Researcher: One phenylalanine on a helix of this bacterial DUF2059 domain-containing protein meets both chains of our antibody Fv.

The target sequence is: MHHDMLPEGEDLRRAVKWISGNLQEDASQPVQPLVQEAIFKFDLSPKDADFLIGFYSSKKNSEI

The starting Fv is: VH: EVQLVQSGAEVKKPGSSVKVSCKASGGSFSNTFISWVRQAPGQGLEWMGVIFILIDETNYAQKFQGRVTITADESTSTAYMELSSLRSEDTAVYYCARTGMHGPREESWGQGTLVTVSS VL: NFMLTQPHSVSESPGKTVTISCTRSSGSINSENIQWYQQRPGSAPTTVIYEGSKRASGVPDRFSGSIDSSSNSASLTISGLKTEDEADYYCQSLDIIHLYGVFGGGTKLTVL

Folding the sequences together gives this model.
Amino acid sequence: MHHDMLPEGEDLRRAVKWISGNLQEDASQPVQPLVQEAIFKFDLSPKDADFLIGFYSSKKNSEI
Amino acid sequence: EVQLVQSGAEVKKPGSSVKVSCKASGGSFSNTFISWVRQAPGQGLEWMGVIFILIDETNYAQKFQGRVTITADESTSTAYMELSSLRSEDTAVYYCARTGMHGPREESWGQGTLVTVSS
Amino acid sequence: NFMLTQPHSVSESPGKTVTISCTRSSGSINSENIQWYQQRPGSAPTTVIYEGSKRASGVPDRFSGSIDSSSNSASLTISGLKTEDEADYYCQSLDIIHLYGVFGGGTKLTVL
């Protein structure tokens, strides 16, 4: 039972921190390329990758 | 149900500092954003800054840069806002607001903390 | 950095429709970041609209939000006005990806 508020993996935390750092250096850059690069760079599991994609794509995860 | 409970009202002298706490219950604390917002008497809402708790990263409105510090303690599920070099213009109700990682759909607000700065 | 500009006050009669504008001063308005809040005296703000056009839980469908990219603005529309709609209304832009937020100056709605 995953209550989607528990991203416990250290690799996931590192990925989020890395993306945030890049956006601080250049706020105008597109986010989705950073997300894809982070999934590869930190070798995220499919579950952690799905969480990261969902977080940075909040509108796409909402069924209106 | 996420609840945010803030510390009680404070009266401060000009030149001092105030630290307001915001304790969260009923949800994940680490996977959230805590914003601080103030409202002077008869005035509008003013965004002060935010902490992304998961990565301990903050950003502040330019007006408050250098005077405000936002922190969080995950072990107590409590966020803090400290405002220094207080002036009478800092008299306001200070709110914390929580936004989840899935966006503002599940936003919660604290009850507000009145800070009065008077000589 | 940018500002959100709202009219200072609006008024209209019960049963009528009012629209409150929120114009972004620079950079493109992003519906994903836009909220509308209602605040009654002595109370914390409550969410009416989130992500530009989505109604918060329990908000009647006579409240609606929209974005107009050509005027770089958001709008809150309240149809079938009721006396209990009398409140202050704030738009907000909150970007949780870039960690930046700003409120509009607020609009006092009077229902006469």
């Amino acid at each position: 039972m995953h209550h989607d508020m528990l991203p416990e993996g250290e690799d996931l935390r590192r990925a989020v921190k890395w993306i945030s750092g890049n956006l601080q250096e250049d706020a105008s850059q597109p986010v989705q390329p950073l997300v894809q690069e982070a999934i590869f760079k930190f070798d995220l599991s499919p579950k952690d990758a799905d969480f990261l994609i969902g977080f940075y794509s909040s509108k796409k995860n909402s069924e209106i | 149900e996420v609840q945010l409970v803030q510390s009680g009202a404070e009266v401060k002298k000009p030149g001092s500092s105030v630290k307001v706490s915001c304790k969260a219950s009923g949800g994940s604390f680490s996977n959230t954003f805590i914003s601080w917002v103030r409202q002077a008497p008869g005035q509008g809402l003013e965004w002060m800054g935010v902490i992304f708790i998961l990565i301990d990263e903050t950003n502040y409105a330019q007006k408050f840069q250098g005077r405000v510090t936002i922190t969080a303690d995950e072990s107590t599920s409590t966020a803090y806002m400290e405002l220094s070099s207080l002036r009478s213009e800092d008299t306001a109700v200070y709110y914390c607001a929580r936004t989840g990682m899935h966006g503002p759909r599940e936003e919660s607000w604290g009850q507000g903390t009145l800070v009065t700065v008077s000589s | 950095n940018f500002m959100l500009t709202q009219p200072h006050s609006v008024s209209e009669s019960p049963g009528k429709t009012v629209t409150i504008s929120c114009t972004r001063s620079s950079g493109s308005i992003n519906s994903e970041n836009i909220q509308w809040y209602q605040q009654r005296p002595g109370s914390a703000p409550t969410t009416v609209i989130y992500e530009g056009s989505k109604r918060a839980s329990g908000v009647p469908d006579r409240f609606s939000g929209s974005i107009d990219s050509s005027s770089n603005s958001a709008s809150l529309t309240i149809s079938g006005l009721k006396t209990e709609d009398e409140a202050d209304y704030y738009c907000q832009s909150l970007d949780i990806i870039h960690l930046y937020g700003v409120f509009g100056g607020g609009t006092k709605l009077t229902v006469l």

How should I read the comparisons?

Modeller: Every structure and every change in binding is a model's prediction, not a measurement. Numbering is sequential along each chain; antibody residues carry VH or VL, and the rest are the target's. That phenylalanine is F55. Each candidate is compared with the parent, the best design so far.

Researcher: Take VH S30Y, in CDR-H1. The serine has no stable contact with the target.

Modeller: Computed binding is about unchanged, so the serine stays. The tyrosine only grazes L6, probably burying too little of its ring to matter.

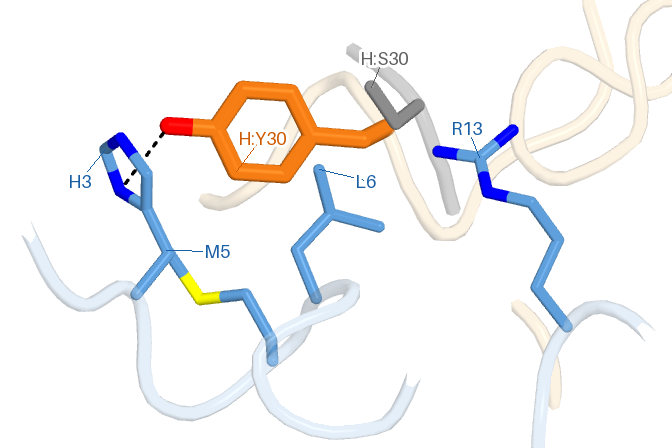
VH S30Y near H3, M5, L6 and R13, with the old side chain gray, the new one orange and target residues blue. In every panel, a dashed line is a polar contact in that particular model; the text goes by what most predictions agree on, which may be fewer bonds.

Researcher: What about VL E32S? That CDR-L1 glutamate rests against K59.

Modeller: Computed binding goes up, and this becomes the parent. The serine brushes N61, the pose shifts, and the salt bridge between VL E51 and K59 disappears. Removing the glutamate may let the loop settle better, though the contacts offer no clear reason.

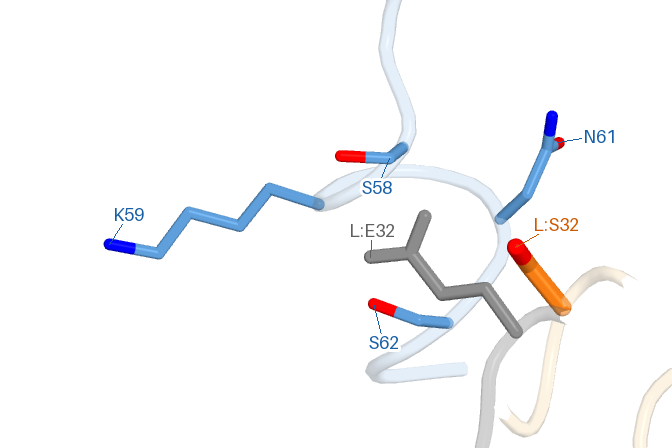
VL E32S with S58, K59, N61 and S62.

Researcher: And VH G100S, at a CDR-H3 glycine with no lasting target contact?

Modeller: Computed binding goes up, so the substitution carries forward. The serine has no lasting contact either, but the pose shifts and VH H102 now meets F51. The effect seems indirect, perhaps because serine restricts a backbone that glycine leaves flexible.

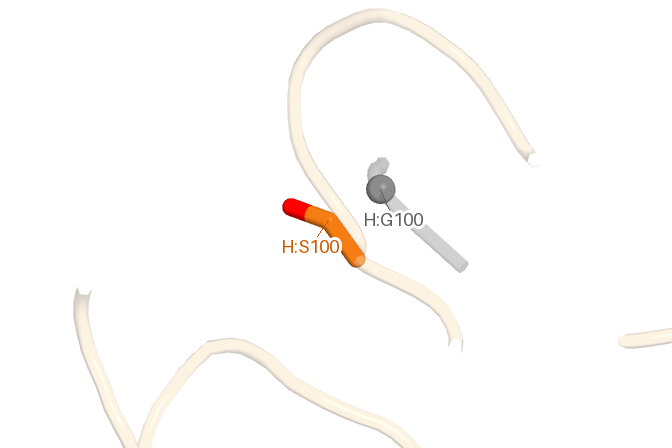
A close-up of VH G100S.

Researcher: Consider VH N31L + VL I96L. In this parent the asparagine has no steady partner, while the CDR-L3 isoleucine lies against F55.

Modeller: With this pair computed binding goes up, and both join the parent. VH L31 settles against P7 and F51, while VL L96 only skims F55. Elsewhere, E63 gains a salt bridge from VL R24 and a hydrogen bond from VL N33. Covering nonpolar surface with leucine plausibly helps, but neither substitution can be credited alone.

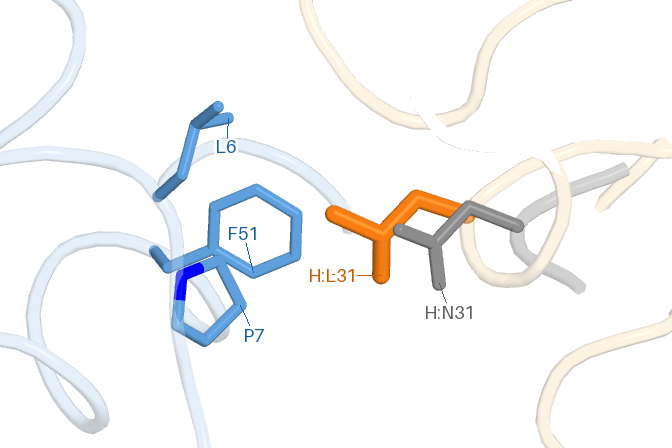
VH N31L with L6, P7 and F51.

Researcher: VH M101, in CDR-H3, touches both F51 and F55. What does VH M101V do?

Modeller: Computed binding goes down sharply, and the methionine stays. Valine keeps F51 but loses F55, and VH R105 loses its hydrogen bond to the F55 backbone. A short, branched side chain probably cannot span the two rings as flexible methionine does.

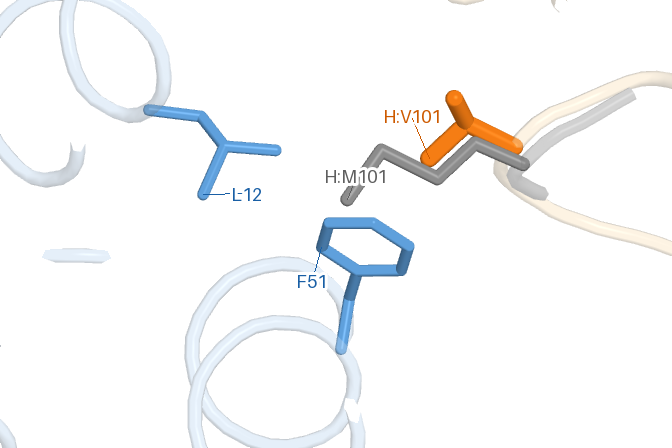
VH M101V with L12 and F51, the parent overlaid on the candidate's pose.

Researcher: How about VL H98F? This CDR-L3 histidine touches A27 and I64, and hydrogen bonds to the A27 backbone.

Modeller: Computed binding holds about level, leaving the parent in place. Phenylalanine still lies against A27 without the hydrogen bond, which suggests that a ring is enough beside this target loop.

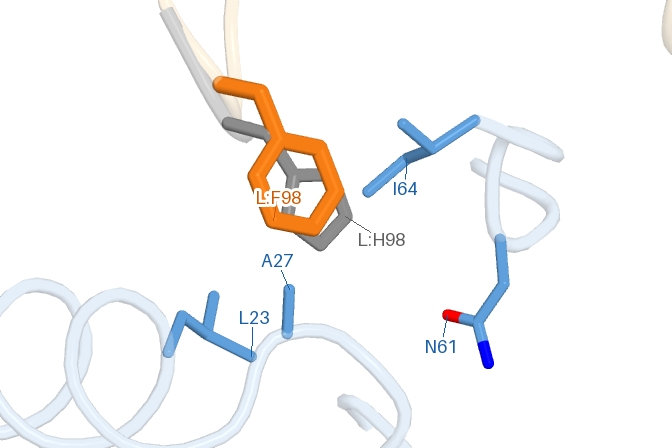
VL H98F with L23, A27, N61 and I64.

Researcher: VL S93D changes a CDR-L3 serine that hydrogen bonds to E63. What follows?

Modeller: There is little change in computed binding, and the parent stands. The aspartate finds no stable partner, the pose shifts, and E63 also loses its bonds to VL R24 and VL N33. The two acids may repel, but this polar network appears to contribute little.

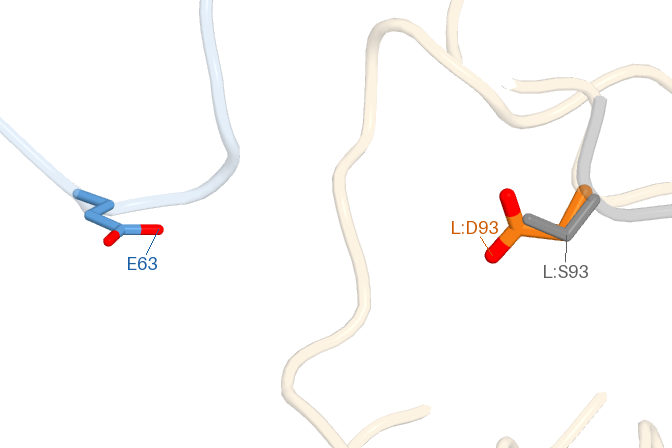
VL S93D with E63.

Researcher: Then VL S93N + VL I97D? The serine bonds to E63, and the isoleucine, in the same loop, sits against F55 and Y56.

Modeller: Computed binding goes down a long way, so neither is kept. The Fv takes a different pose, with VL N93 making no steady contact and VL D97 against G54 and F55. Placing a charge on aromatic surface is a likely cost, although the pair leaves the blame uncertain.

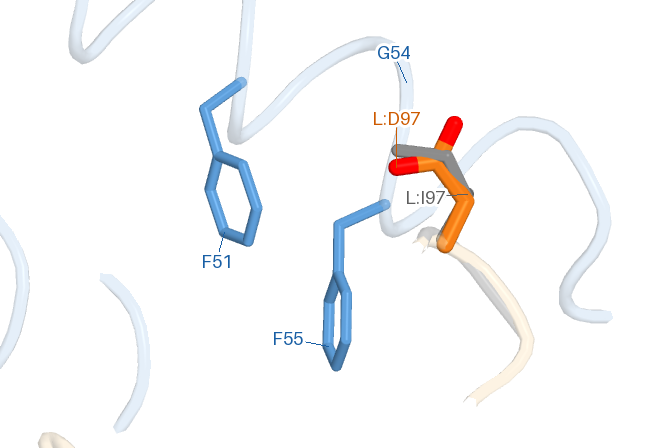
VL I97D with F51, G54 and F55, the parent overlaid on the candidate's pose.

Researcher: What of VH F52I + VH M101L? The CDR-H2 phenylalanine contacts V16, and the methionine spans F51 and F55.

Modeller: Computed binding goes down steeply, and the parent keeps both residues. VH I52 hardly reaches V16. VH L101 still touches both rings, yet F55 loses its hydrogen bond from VH R105 and its contact with VL I97. Shape seems to matter beyond hydrophobicity, though either substitution could be responsible.

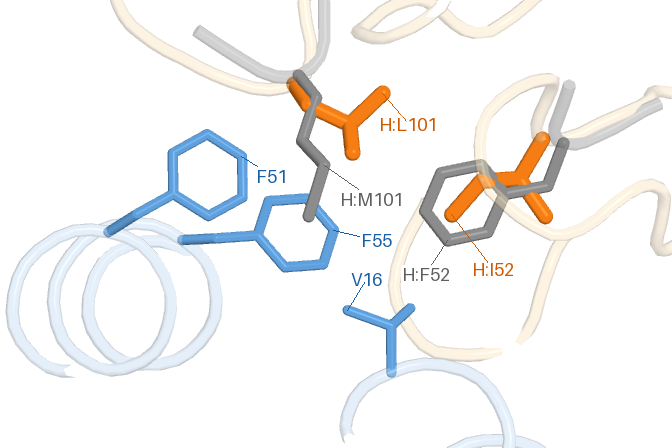
VH F52I + VH M101L with V16, F51 and F55.

Researcher: VH L31 covers P7 and F51. How does its isomer fare in VH L31I?

Modeller: Computed binding goes down, so leucine remains. Isoleucine holds F51 but misses P7. Branching nearer the backbone probably costs it the reach to cover both.

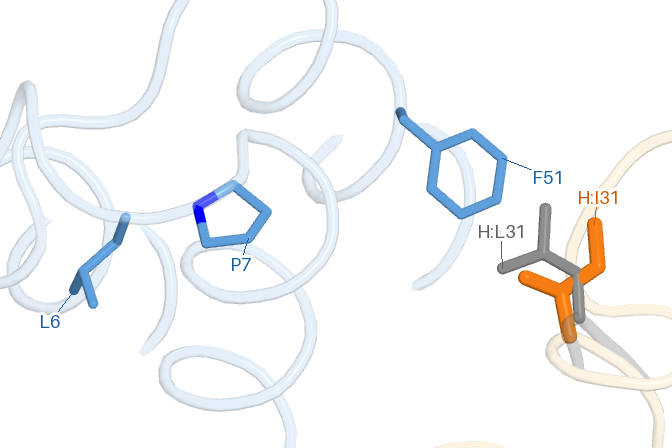
VH L31I with L6, P7 and F51.

Researcher: Take VH H102V + VL S32R. The histidine lies against L6 and F51, the serine against K60.

Modeller: Computed binding is much the same, and the pair is set aside. In a shifted pose, valine keeps only F51, while arginine hydrogen bonds to the backbones of G54, F55 and S57 and to the S57 side chain. VH L31 loses F51, and VL R24 loses E63. Gains and losses may cancel.

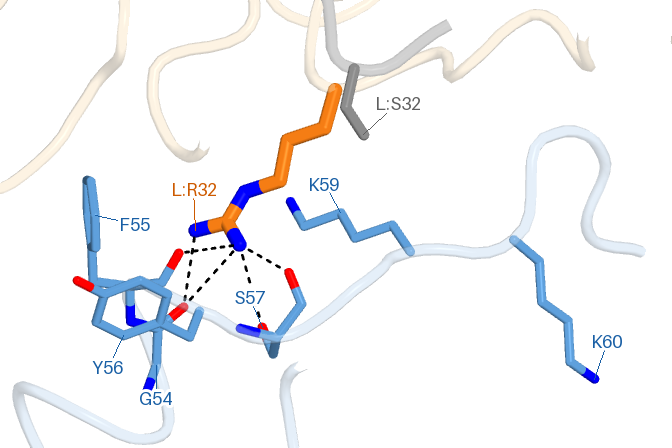
VL S32R with G54, F55, Y56, S57, K59 and K60.

Researcher: And VH M101W + VL D95H? The methionine contacts F51 and F55, while the CDR-L3 aspartate sits near the like charge of E63.

Modeller: Computed binding goes down heavily, and the parent is retained. Tryptophan reaches V16, L52 and F55 and bonds to the F51 backbone; histidine bonds to the E63 backbone. However, VH R105 and VL H98 lose their hydrogen bonds to the target backbone. The bulky ring may disturb the surrounding fit, but its effect is not isolated.

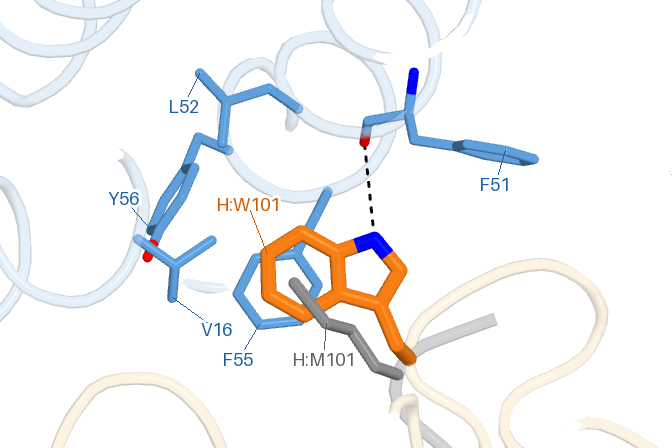
VH M101W with V16, F51, L52, F55 and Y56.

Researcher: What happens with VL I97V, where isoleucine touches F55 and Y56?

Modeller: Computed binding barely moves, and isoleucine stays. Valine, one carbon smaller, keeps Y56 and gives up F55, so that particular contact looks dispensable.

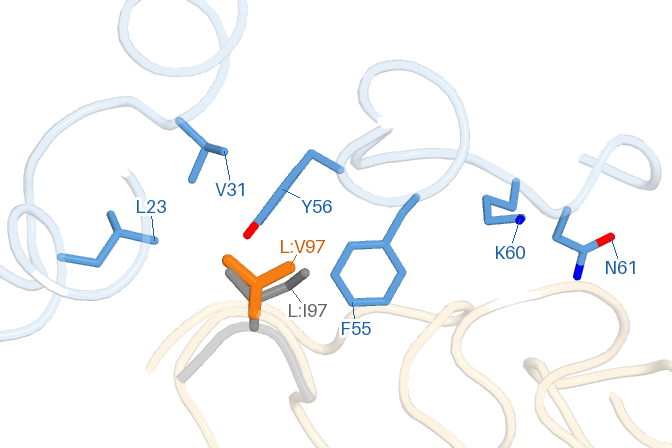
VL I97V with L23, V31, F55, Y56, K60 and N61.

Researcher: And VL I97L, starting from those same two contacts?

Modeller: Here computed binding goes down, so leucine is not adopted. It too keeps only Y56, but the pose shifts and E63 loses its bonds to VL R24 and VL N33. Since valine is tolerated, the position may prefer the branching next to the backbone that valine and isoleucine share.

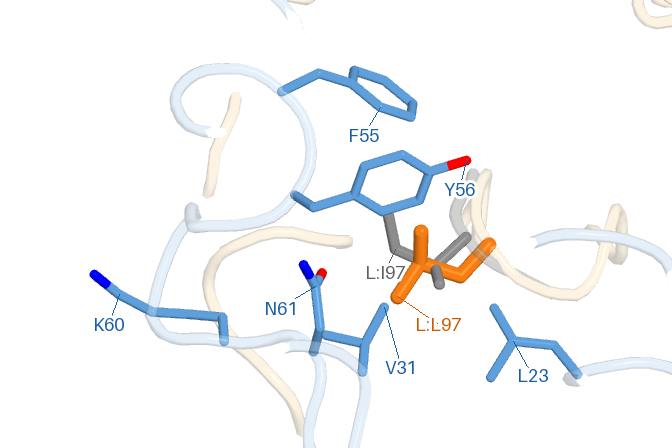
VL I97L with L23, V31, F55, Y56, K60 and N61.

Researcher: In CDR-H2, VH L54 rests on R13 and V16, and its backbone hydrogen bonds to R13. What does VH L54D give?

Modeller: Computed binding goes down by a large margin, and leucine stays. The Fv sits differently, with the aspartate's backbone bonded to K17 and the leucine's packing gone. Despite its positive charges, this helix apparently needs a nonpolar partner for V16 and the hydrocarbon stem of R13.

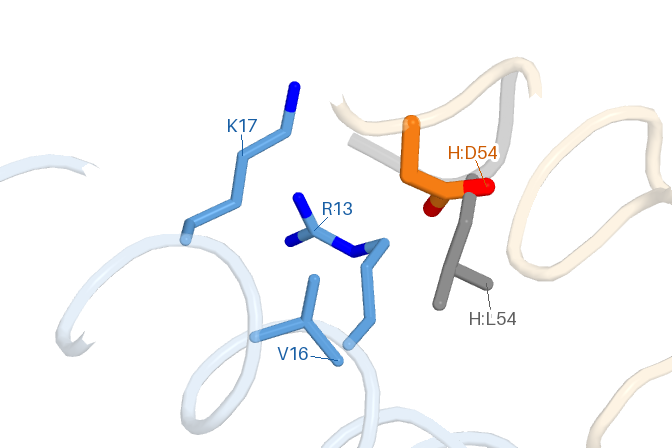
VH L54D with R13, V16 and K17.

Researcher: Consider VH I55Q + VH H102W. The isoleucine contacts V16 and K17, the histidine L6 and F51.

Modeller: Computed binding goes down greatly, and neither carries forward. The candidate has no reliably predicted placement, so contacts cannot explain the drop. Added polarity beside V16 or added bulk beside F51 could each contribute.

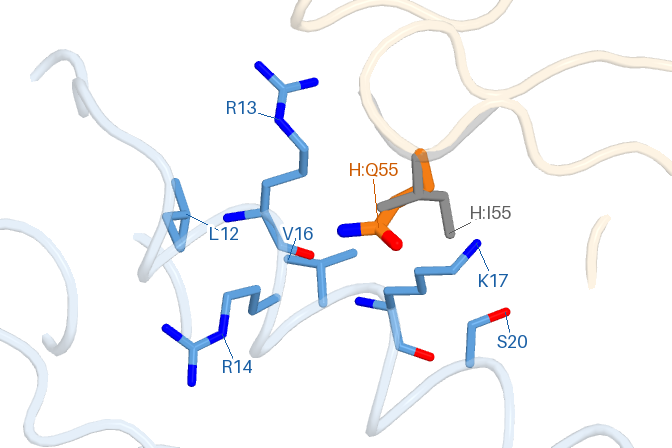
VH I55Q with L12, R13, R14, V16, K17 and S20, the candidate overlaid on the parent's pose.

Researcher: VH R105E reverses a charge in CDR-H3. The arginine bonds to the F55 backbone and touches both F55 and the positively charged K60.

Modeller: Computed binding stays roughly where it is, and the parent is unchanged. Glutamate makes no persistent contact. Relief of repulsion from K60 may offset the lost interactions, or they may simply be worth little. Losing that hydrogen bond is therefore unlikely to explain the drops in the VH M101 candidates by itself.

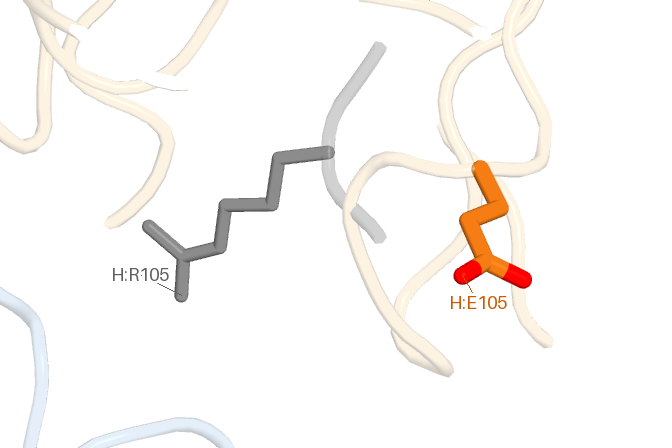
VH R105E, the parent overlaid on the candidate's pose.

Researcher: What about VH E57N + VL S32E? The CDR-H2 glutamate hydrogen bonds to S20 and Q24, and the serine touches K60.

Modeller: Computed binding goes down, and the pair is dropped. VH N57 keeps only the Q24 bond, while VL E32 lies against S58. Restoring that glutamate reverses an earlier favorable substitution, but the lost S20 bond may also matter.

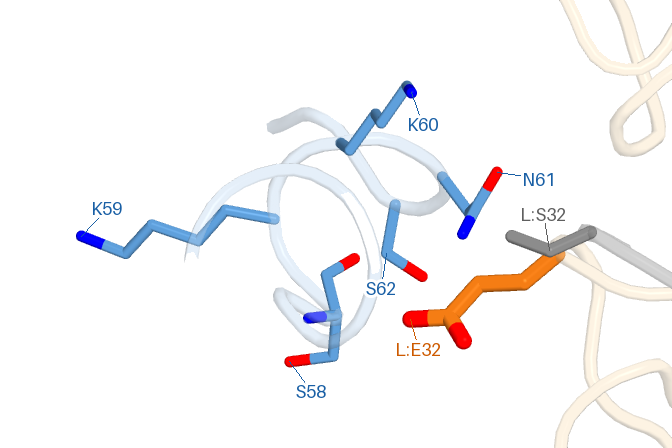
VL S32E with S58, K59, K60, N61 and S62.

Researcher: Which design ranks highest overall?

Modeller: The one carrying VH N31L + VH G100S + VL E32S + VL I96L. Its computed binding is far above the start's, and its interface is predicted with moderate confidence.

Its sequence is: VH: EVQLVQSGAEVKKPGSSVKVSCKASGGSFSLTFISWVRQAPGQGLEWMGVIFILIDETNYAQKFQGRVTITADESTSTAYMELSSLRSEDTAVYYCARTSMHGPREESWGQGTLVTVSS VL: NFMLTQPHSVSESPGKTVTISCTRSSGSINSSNIQWYQQRPGSAPTTVIYEGSKRASGVPDRFSGSIDSSSNSASLTISGLKTEDEADYYCQSLDLIHLYGVFGGGTKLTVL

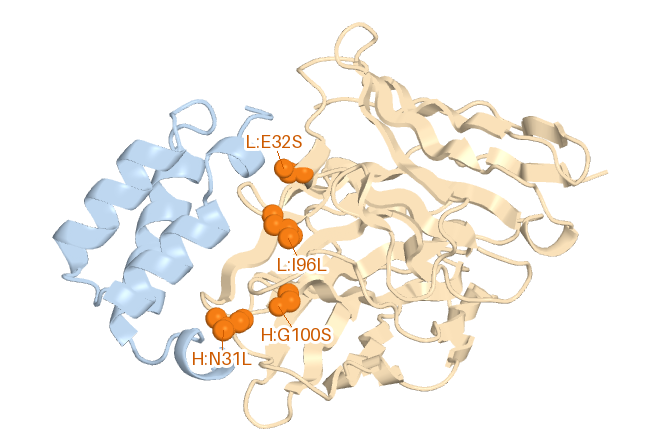
The whole final complex, with the target pale blue, the Fv pale orange and side chains that differ from the start as orange spheres.

Researcher: So what does this target want from a binder?

Modeller: The predictions favor well-fitted nonpolar side chains on two patches. Around F51, F55 and Y56, they favor flexible methionine at VH 101, leucine at VH 31 reaching across to P7, and isoleucine or valine at VL 97. On the helix bearing R13, V16 and K17, they favor leucine at VH 54, flanked by VH F52 and VH I55, with VH E57 bonding farther along; the evidence for those three comes only from paired substitutions. Serine is preferred over glycine at VH 100 and over glutamate at VL 32.

They argue against aspartate at VH 54 and probably at VL 97, against valine at VH 101, and against treating leucine and isoleucine as interchangeable. The polar contacts to E63 and A27 appear more negotiable, and extra hydrogen bonds do not reliably raise predicted binding.